# Designing an antibody Fv against a Domibacillus thioredoxin family protein

The target is a thioredoxin family protein from Domibacillus, or perhaps one domain of it. The binder is an antibody Fv, with a heavy chain (HC) and a light chain (LC). The chemical problem is a site of mixed character: acidic side chains lie close to greasy ones, with basic residues nearby, so a binder has to match charge in one spot and exclude water in the next. All structures and outcomes here are computed rather than measured, so real binding could turn out differently.

Target sequence: MKTVESILEYTAKPKSALYVYTSMCGTCQVAGKMLDVVEAMNTDVPLQRININYYEEIAHRFEIESVPCLLLFEQSVLKKKIYAFQSVPYIYEEIRSL

Starting design: VH: EVQLVESGGGLVQPGGSLKLSCAASGFTNFNKWVHWVRQASGKGLEWVGRIANKLTKYATAYAASMRGRLTISRDDSKNTAFLQMNSLKSDDTAMYYCVILSQTEESQWGQGTLVTVSS VL: DIVMTQSPLSLSVTPGEPASISCRSSQSLFLGNTPQDLEWYLQKPGQSPQPLIYLTSNRSSGVPDRFSGSGSGTDFTLKIIRVEAEDAGTYYCMQSYDLPRTFGQGTRLEIK

Predicted starting complex, target first:
Amino acid sequence: MKTVESILEYTAKPKSALYVYTSMCGTCQVAGKMLDVVEAMNTDVPLQRININYYEEIAHRFEIESVPCLLLFEQSVLKKKIYAFQSVPYIYEEIRSL
Amino acid sequence: EVQLVESGGGLVQPGGSLKLSCAASGFTNFNKWVHWVRQASGKGLEWVGRIANKLTKYATAYAASMRGRLTISRDDSKNTAFLQMNSLKSDDTAMYYCVILSQTEESQWGQGTLVTVSS
Amino acid sequence: DIVMTQSPLSLSVTPGEPASISCRSSQSLFLGNTPQDLEWYLQKPGQSPQPLIYLTSNRSSGVPDRFSGSGSGTDFTLKIIRVEAEDAGTYYCMQSYDLPRTFGQGTRLEIK
């Protein structure tokens, strides 16, 4: 199980994405499948997934409003919080254009 | 269009209580984290406290200066947050703002409601 | 608590000239992988604070491009390239890095 510190160290990469979800969340299952497709398309932006129920400190630090949520980072700087995943092309473009 | 409107301010004696409201409109879902900020006349801005959303179990945080005298709550069915203030002191006299702070977007402020604590 | 210290506390600027306001934090707003969430506000008399800058350097809606923000770590700066009469007021920085959120003490900008 990853520590909060290791999750935050992950965001220090030049570009990174952090996907935040919870169990028993139908929209999170759909968003997760969208991200499976996006990862297969190879964005060169690392993606980590965390269950918010085990990482409440992350929710407080980034003031997460809802799940699913995709956090996009550039060198530790949170650049965007995405709550509406819309489509695979949309998410791919958001991640790729970091 | 997003709007925040504070109400419930007024004149109260020291030791009294007052409950402020922050009515929010223009949101599809009111899952924002709501902050309260105050400003005494001619002084700077001071963060007072915050309430999270349902996802984060409505976790609250308060400034040390207000320790034990505040309760922040919300009613999501009415898109409204509340600031209950007790044991008020004269130095609590200030304009009180509710604020939606977002780390990745510009903040949104209400117009404020004035609280005056005086004998 | 993170103390935010602004300098100068007051300045008087001739229209058309630049202005620069500094905001310094008592701790680094950087934990290796945490964003440098510094915001700038302008407050005119009788009004609520207006957002100017978020995320250190992003201009809020409707803010002219003569305003810019920069900085990192403990040192942050708001610059106004060519000051105009409408820029008069009190400027505040705020850190969104930790709780409690804290503001600088304010910088009053007067136009000569």

Numbering runs sequentially along each chain and does not follow an antibody scheme. On the target, the site takes in helix residues E5, E9 and A59 to F62, the loop from E63 to V67, loop residues Q75 and S76, and strand residues V77, L78, K79 and K81. In the starting model, HC W33 and H35 reach E63, HC K32 pairs with E65, HC L55 sits against I52, S66 and V67, and LC R101 forms a salt bridge with E63. This design is the first parent.

## HC R50->F

HC R50, in CDR-H2, makes only slight contact with target E63. With R50->F, the binder is expected to bind much less tightly, and the parent stays. The model finds no reliable placement for F50, so there are no new contacts to read. A likely reason is that an uncharged aromatic ring replaces a positive charge close to an acidic residue.

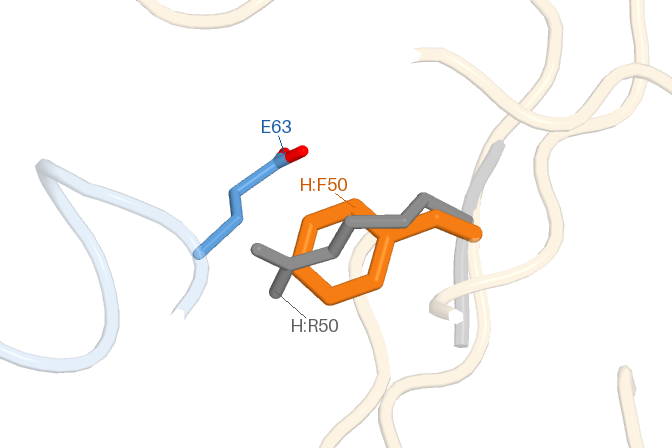
Close-up of HC R50->F laid onto the parent's pose, near target E63, with the old side chain in gray, the new one in orange and the target in blue. Here and below, any dashes link polar atoms that lie close in one sampled model; the text goes by what most predictions agree on, which may be fewer bonds.

## HC L55->D

HC L55, also in CDR-H2, rests against target I52, S66 and V67. The predicted verdict on L55->D is strongly reduced binding, so the parent is kept. Again the model offers no trustworthy pose. The probable cause is polarity: aspartate puts a negative charge where leucine meets isoleucine and valine.

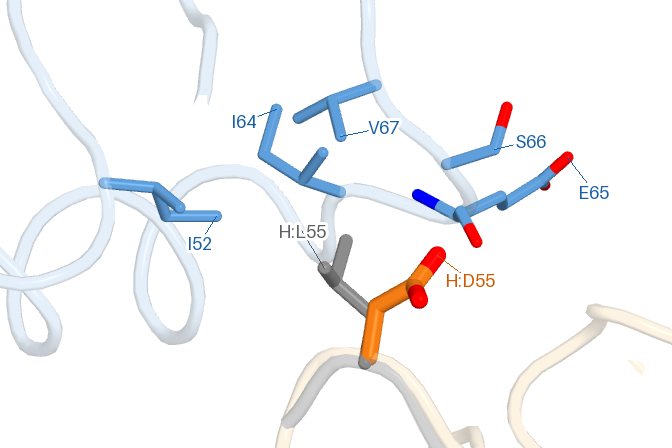
Close-up of HC L55->D laid onto the parent's pose, with target I52, I64, E65, S66 and V67.

## HC W33->Y

HC W33, in CDR-H1, lies against target A59, H60 and E63, and its side chain hydrogen-bonds to the backbone of I64. The W33->Y variant's affinity for the target is estimated to be higher than that of the parent, and the mutation is carried forward. Y33 still packs against H60 and E63, but now hydrogen-bonds to H60 and to the backbone of A59. HC L55 also trades I52 for I64. The gain may come from tyrosine keeping an aromatic face while adding a hydroxyl that suits these polar partners.

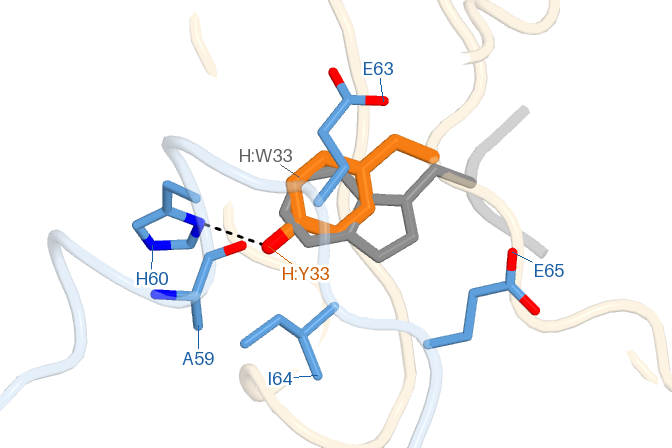
Close-up of HC W33->Y, with target A59, H60, E63, I64 and E65.

## HC Q103->Y

HC Q103, in CDR-H3, hydrogen-bonds through its side chain to the backbone of target R61 and rests on F62. In the model, the Q103->Y variant associates with the target less readily than the parent, which stays in place. Y103 lies against F62 and L78, but the hydrogen bond to R61 is gone. The extra greasy contact perhaps does not repay that lost polar one.

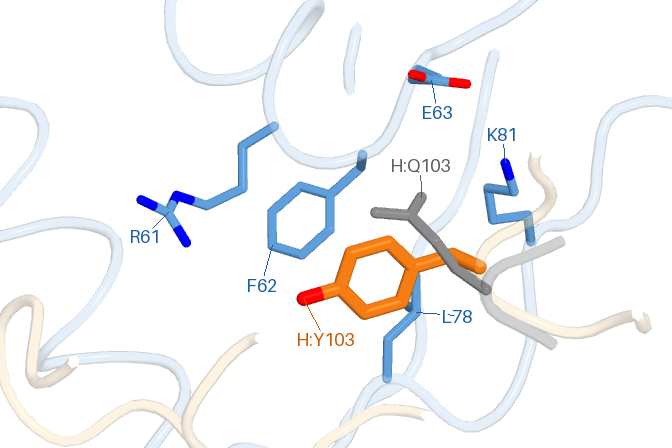
Close-up of HC Q103->Y, with target R61, F62, E63, L78 and K81.

## HC A52->R

HC A52, in CDR-H2, just grazes target H60. The predicted outcome of A52->R is a large loss of binding to the target, and the parent does not change. R52 has no dependable pose. Size is the simplest explanation: a long, charged side chain takes the place of a very small one, possibly with no room to spare.

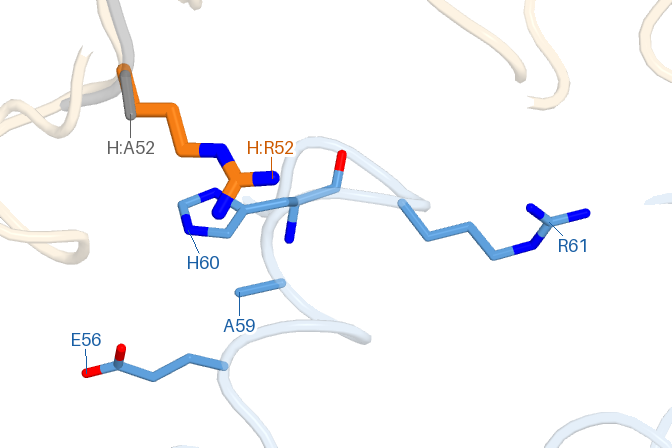
Close-up of HC A52->R laid onto the parent's pose, with target E56, A59, H60 and R61.

## LC N33->D

LC N33, in CDR-L1, has only light contacts, spread over target L8, T11, R61, F73 and S76. If I had to sum up the prediction for N33->D in a word, it'd be neutral; the parent stays. D33 holds no lasting contact with the target. Elsewhere, HC N31 gains a hydrogen bond to the backbone of E65, and LC L31 comes to rest on E9. The old side chain probably contributes little, so little is lost with it.

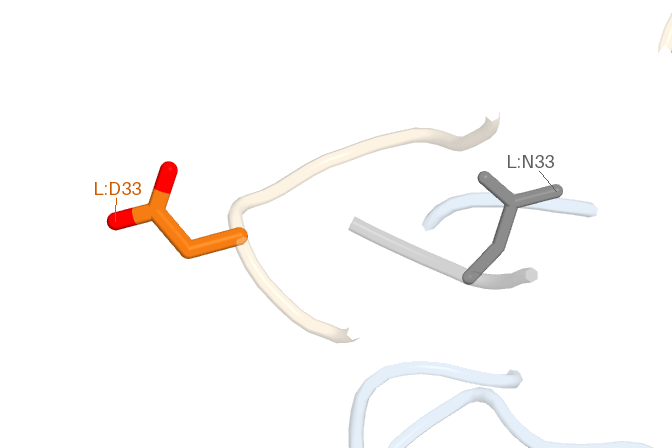
Close-up of LC N33->D, with the old binder laid onto the new pose and no target residue close enough to be drawn.

## HC T56->H

HC T56, in CDR-H2, sits against target H60. With T56->H, the binder is expected to bind far less tightly, and the parent is retained. The model cannot place H56 with confidence, so the contacts give no direct explanation. Histidine is bulkier than threonine, and the space beside H60 may not accommodate it.

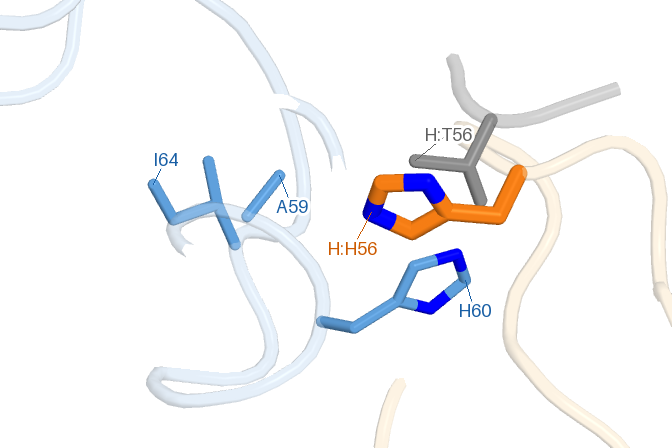
Close-up of HC T56->H, with target A59, H60 and I64.

## HC N31->R

HC N31, in CDR-H1, packs against target E65. The predicted verdict on N31->R is improved binding, and this mutation joins W33->Y in the parent. R31 keeps E65 and extends to S66, while HC T56 picks up a contact with E56. A positive charge beside the acidic E65 is the likely benefit, although the model shows packing there and not a defined salt bridge.

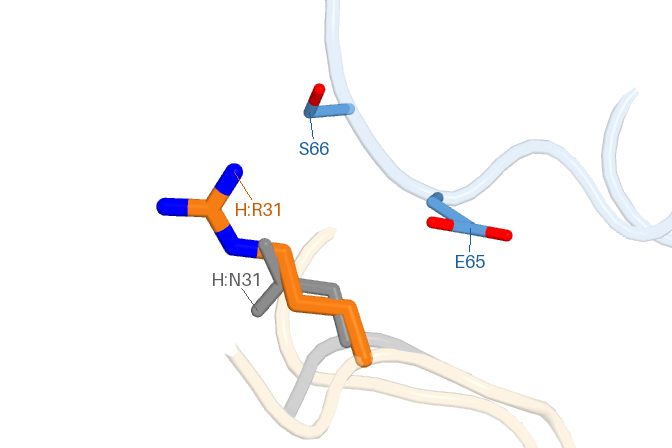
Close-up of HC N31->R, with target E65 and S66.

## HC K32->P

HC K32, in CDR-H1, packs against target E65 and forms a salt bridge with it. The K32->P variant's affinity for the target is estimated to be far lower than that of the parent, which remains. The binder adopts a different pose, in which P32 only brushes A12. Proline carries no charge to pair with E65, and this probably accounts for at least part of the loss.

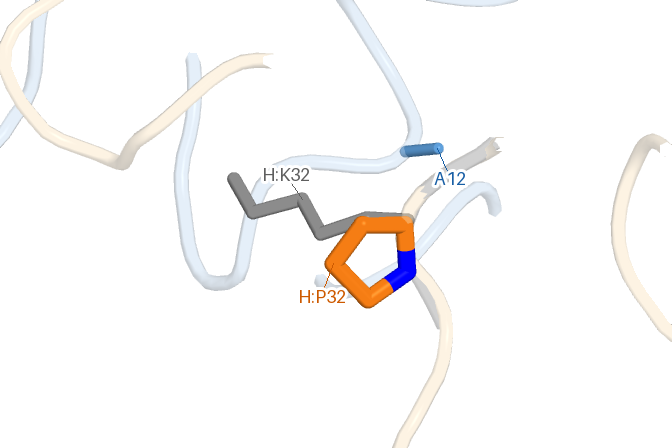
Close-up of HC K32->P, with the old binder laid onto the new pose and target A12.

## HC R50->S

This candidate returns to HC R50, which in the current parent touches target H60 only lightly. In the model, the R50->S variant associates with the target much less readily than the parent, so R50 stays. S50 makes no lasting contact, and HC T56 loses E56. As with phenylalanine, the positive charge disappears. Since serine is small, excess bulk cannot be the common explanation.

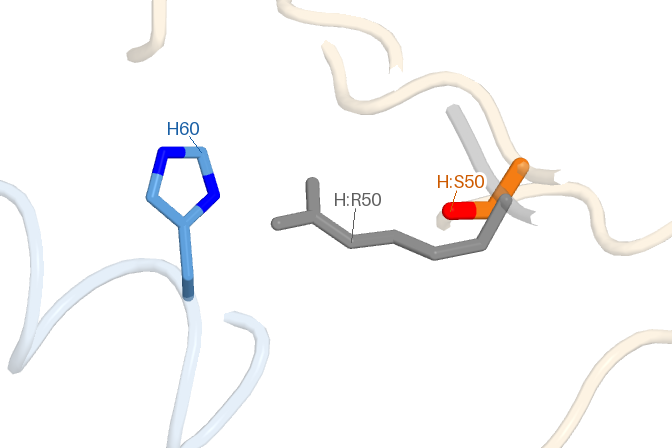
Close-up of HC R50->S, with target H60.

## HC N53->Y

HC N53, in CDR-H2, hydrogen-bonds through its side chain to the backbone of target I64. The predicted outcome of N53->Y is a large loss of binding to the target, and the parent is unchanged. Y53 rests on E65 without that hydrogen bond. Nearby, HC K32 stops packing on E65 and HC R31 leaves S66, though LC L31 and T34 gain contacts with R61 and S76. The bigger aromatic side chain seems to cost a polar contact and disturb its neighbors.

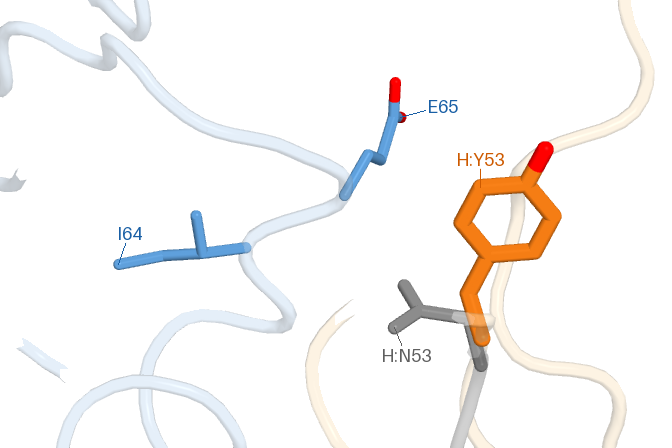
Close-up of HC N53->Y, with target I64 and E65.

## HC L55->A

HC L55 now packs against target I64, S66 and V67. If I had to sum up the prediction for L55->A in a word, it'd be worse, and by a wide margin; L55 stays in the parent. A55 has only faint contact with I52, E65 and S66. Alanine is nonpolar like leucine but much smaller, so the inference is that this spot needs greasy bulk as well as the absence of charge.

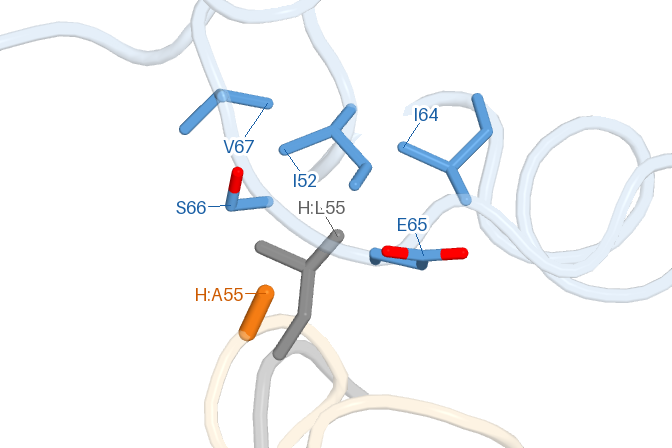
Close-up of HC L55->A, with target I52, I64, E65, S66 and V67.

## LC T34->G

LC T34, in CDR-L1, lightly touches target Q75 and V77. With T34->G, the binder is expected to bind about as tightly, and the parent is kept. G34 has a slight contact with S76, while HC N53 adds a hydrogen bond to the backbone of E65. Removing a side chain that does so little would plausibly matter little.

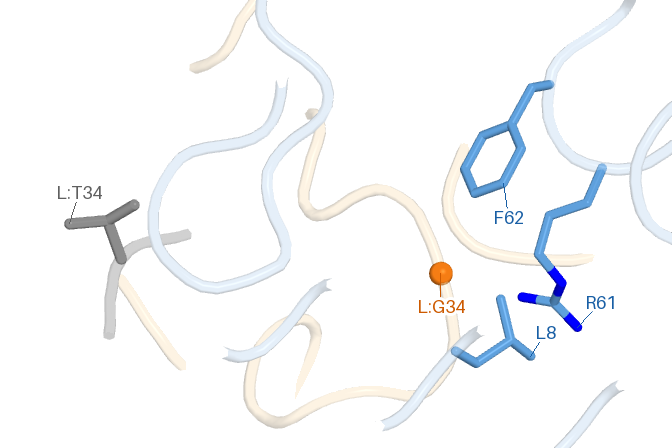
Close-up of LC T34->G, with the old binder laid onto the new pose and target L8, R61 and F62.

## LC R101->I

LC R101, in CDR-L3, forms a salt bridge with target E63. The predicted verdict on R101->I is severely reduced binding, and R101 remains. No credible pose emerges for I101. Isoleucine cannot pair with a glutamate, so the lost charge is the likeliest reason.

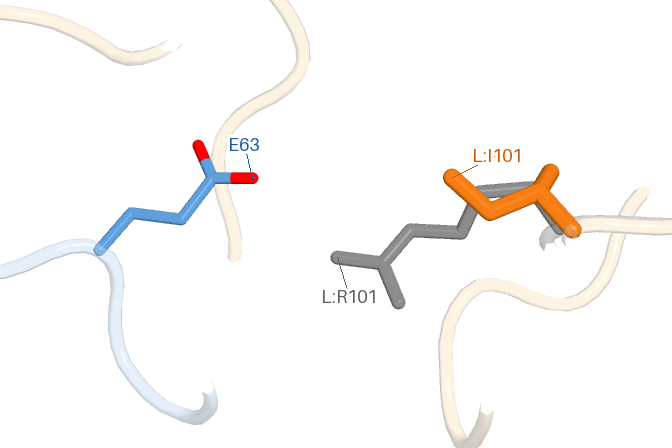
Close-up of LC R101->I laid onto the parent's pose, with target E63.

## HC T104->P

HC T104, in CDR-H3, lies against target L78 and K79. The T104->P variant's affinity for the target is estimated to be far lower than that of the parent, which is retained. With P104 the model does not settle on a pose, so the contacts cannot say why. Proline's rigid ring may not suit the shape of this loop.

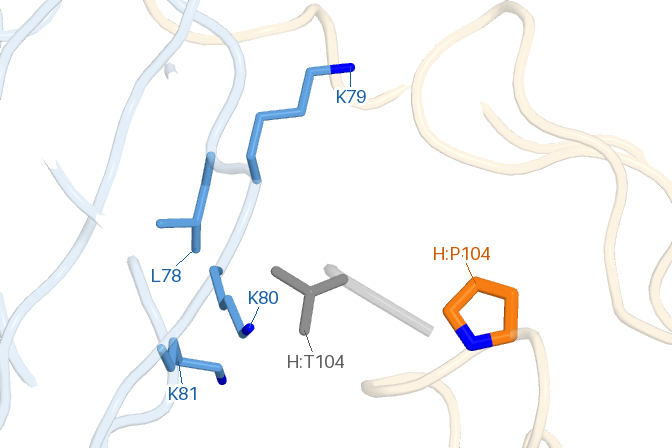
Close-up of HC T104->P laid onto the parent's pose, with target L78, K79, K80 and K81.

## HC Y33->F

HC Y33, carried forward earlier, hydrogen-bonds to target H60 and to the backbone of A59, and packs on H60 and E63. In the model, the Y33->F variant associates with the target far less readily than the parent, so tyrosine stays. F33 still packs on H60 and E63, but both hydrogen bonds vanish and the pose shifts. HC K57 gains a salt bridge with E56, evidently without making up the difference. Phenylalanine is tyrosine without the hydroxyl, which points to that group as important.

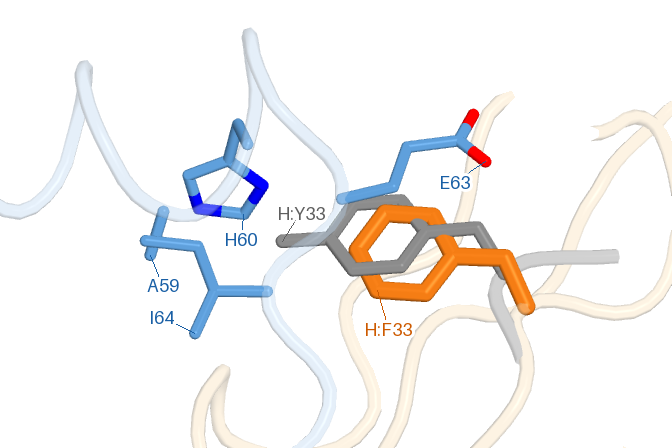
Close-up of HC Y33->F, with target A59, H60, E63 and I64.

## HC L101->K

HC L101, in CDR-H3, has only marginal contact with target E63. The predicted outcome of L101->K is a gain in binding to the target, and the mutation enters the parent beside W33->Y and N31->R. K101 packs on E63. Around it, HC R50 hydrogen-bonds to H60, HC E105 forms a salt bridge with K81, and the backbone of LC Y97 hydrogen-bonds to R61. HC Q103 loses its bond to R61, and HC T104 its contact with L78. A positive charge near E63 is the probable source of the gain.

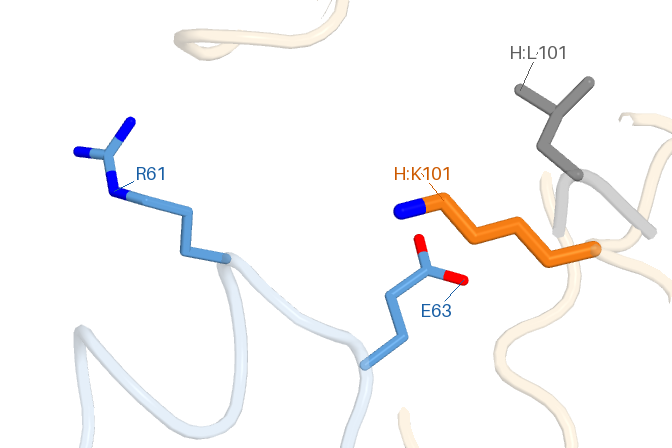
Close-up of HC L101->K, with target R61 and E63.

## HC R31->A

HC R31, another mutation carried forward, packs on target E65 and S66. If I had to sum up the prediction for R31->A in a word, it'd be worse, and greatly so; R31 stays. The model gives no firm pose for A31. Alanine removes the charge and most of the side chain's length, leaving nothing to complement E65.

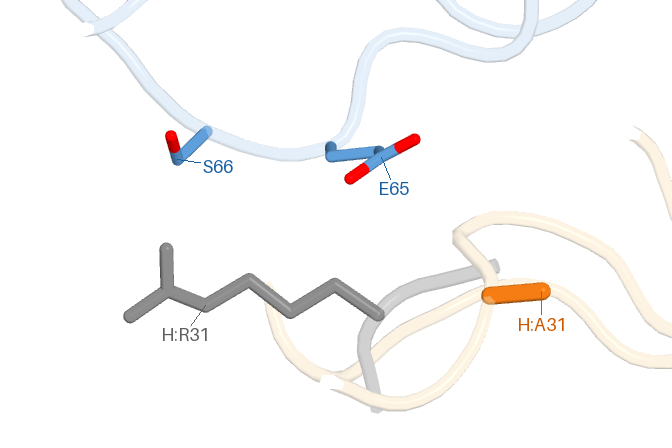
Close-up of HC R31->A laid onto the parent's pose, with target E65 and S66.

## The final design

The best design carries HC N31->R, W33->Y and L101->K, and its predicted binding is far better than that of the starting design.

Final design: VH: EVQLVESGGGLVQPGGSLKLSCAASGFTNFRKYVHWVRQASGKGLEWVGRIANKLTKYATAYAASMRGRLTISRDDSKNTAFLQMNSLKSDDTAMYYCVIKSQTEESQWGQGTLVTVSS VL: DIVMTQSPLSLSVTPGEPASISCRSSQSLFLGNTPQDLEWYLQKPGQSPQPLIYLTSNRSSGVPDRFSGSGSGTDFTLKIIRVEAEDAGTYYCMQSYDLPRTFGQGTRLEIK

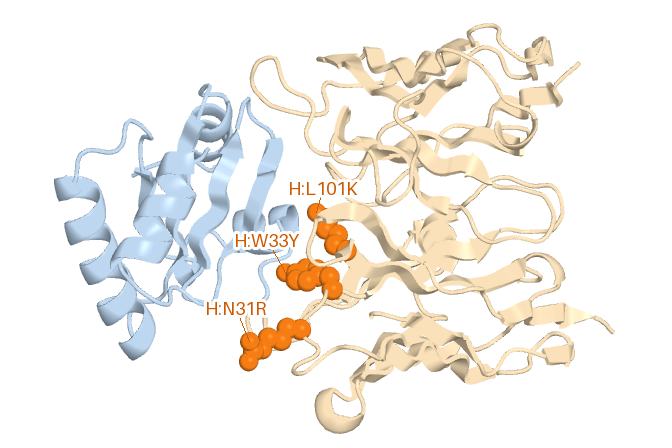
The whole final complex, with the target in pale blue, the binder in pale orange and the side chains that differ from the start as orange spheres.

## What this target wants from a binder

The predictions favor positive charge facing the acidic loop. HC R31 and K32 serve E65, while HC K101 and LC R101 serve E63. HC R50 belongs with them, since neither phenylalanine nor serine replaces it.

HC 33 favors an aromatic ring with a hydroxyl: tyrosine outranks tryptophan, and phenylalanine falls far behind. HC 55 favors a large greasy side chain against I64, S66 and V67, as both aspartate and alanine fail there in the model. HC N53 is best left as a compact polar residue that can reach the backbone of I64.

Other positions carry more doubt. Larger side chains at HC 52 and 56 are predicted to do badly, as is proline at HC 104, but without a reliable pose the reasons remain guesses. HC Q103 is favored over tyrosine, yet its bond to R61 is absent from the final model, so that bond is not indispensable. LC 33 and 34 tolerate the changes tried and look like places of little consequence. Above all, the predictions advise against giving up positive charge near E63 and E65, or putting charge into the greasy patch around HC L55.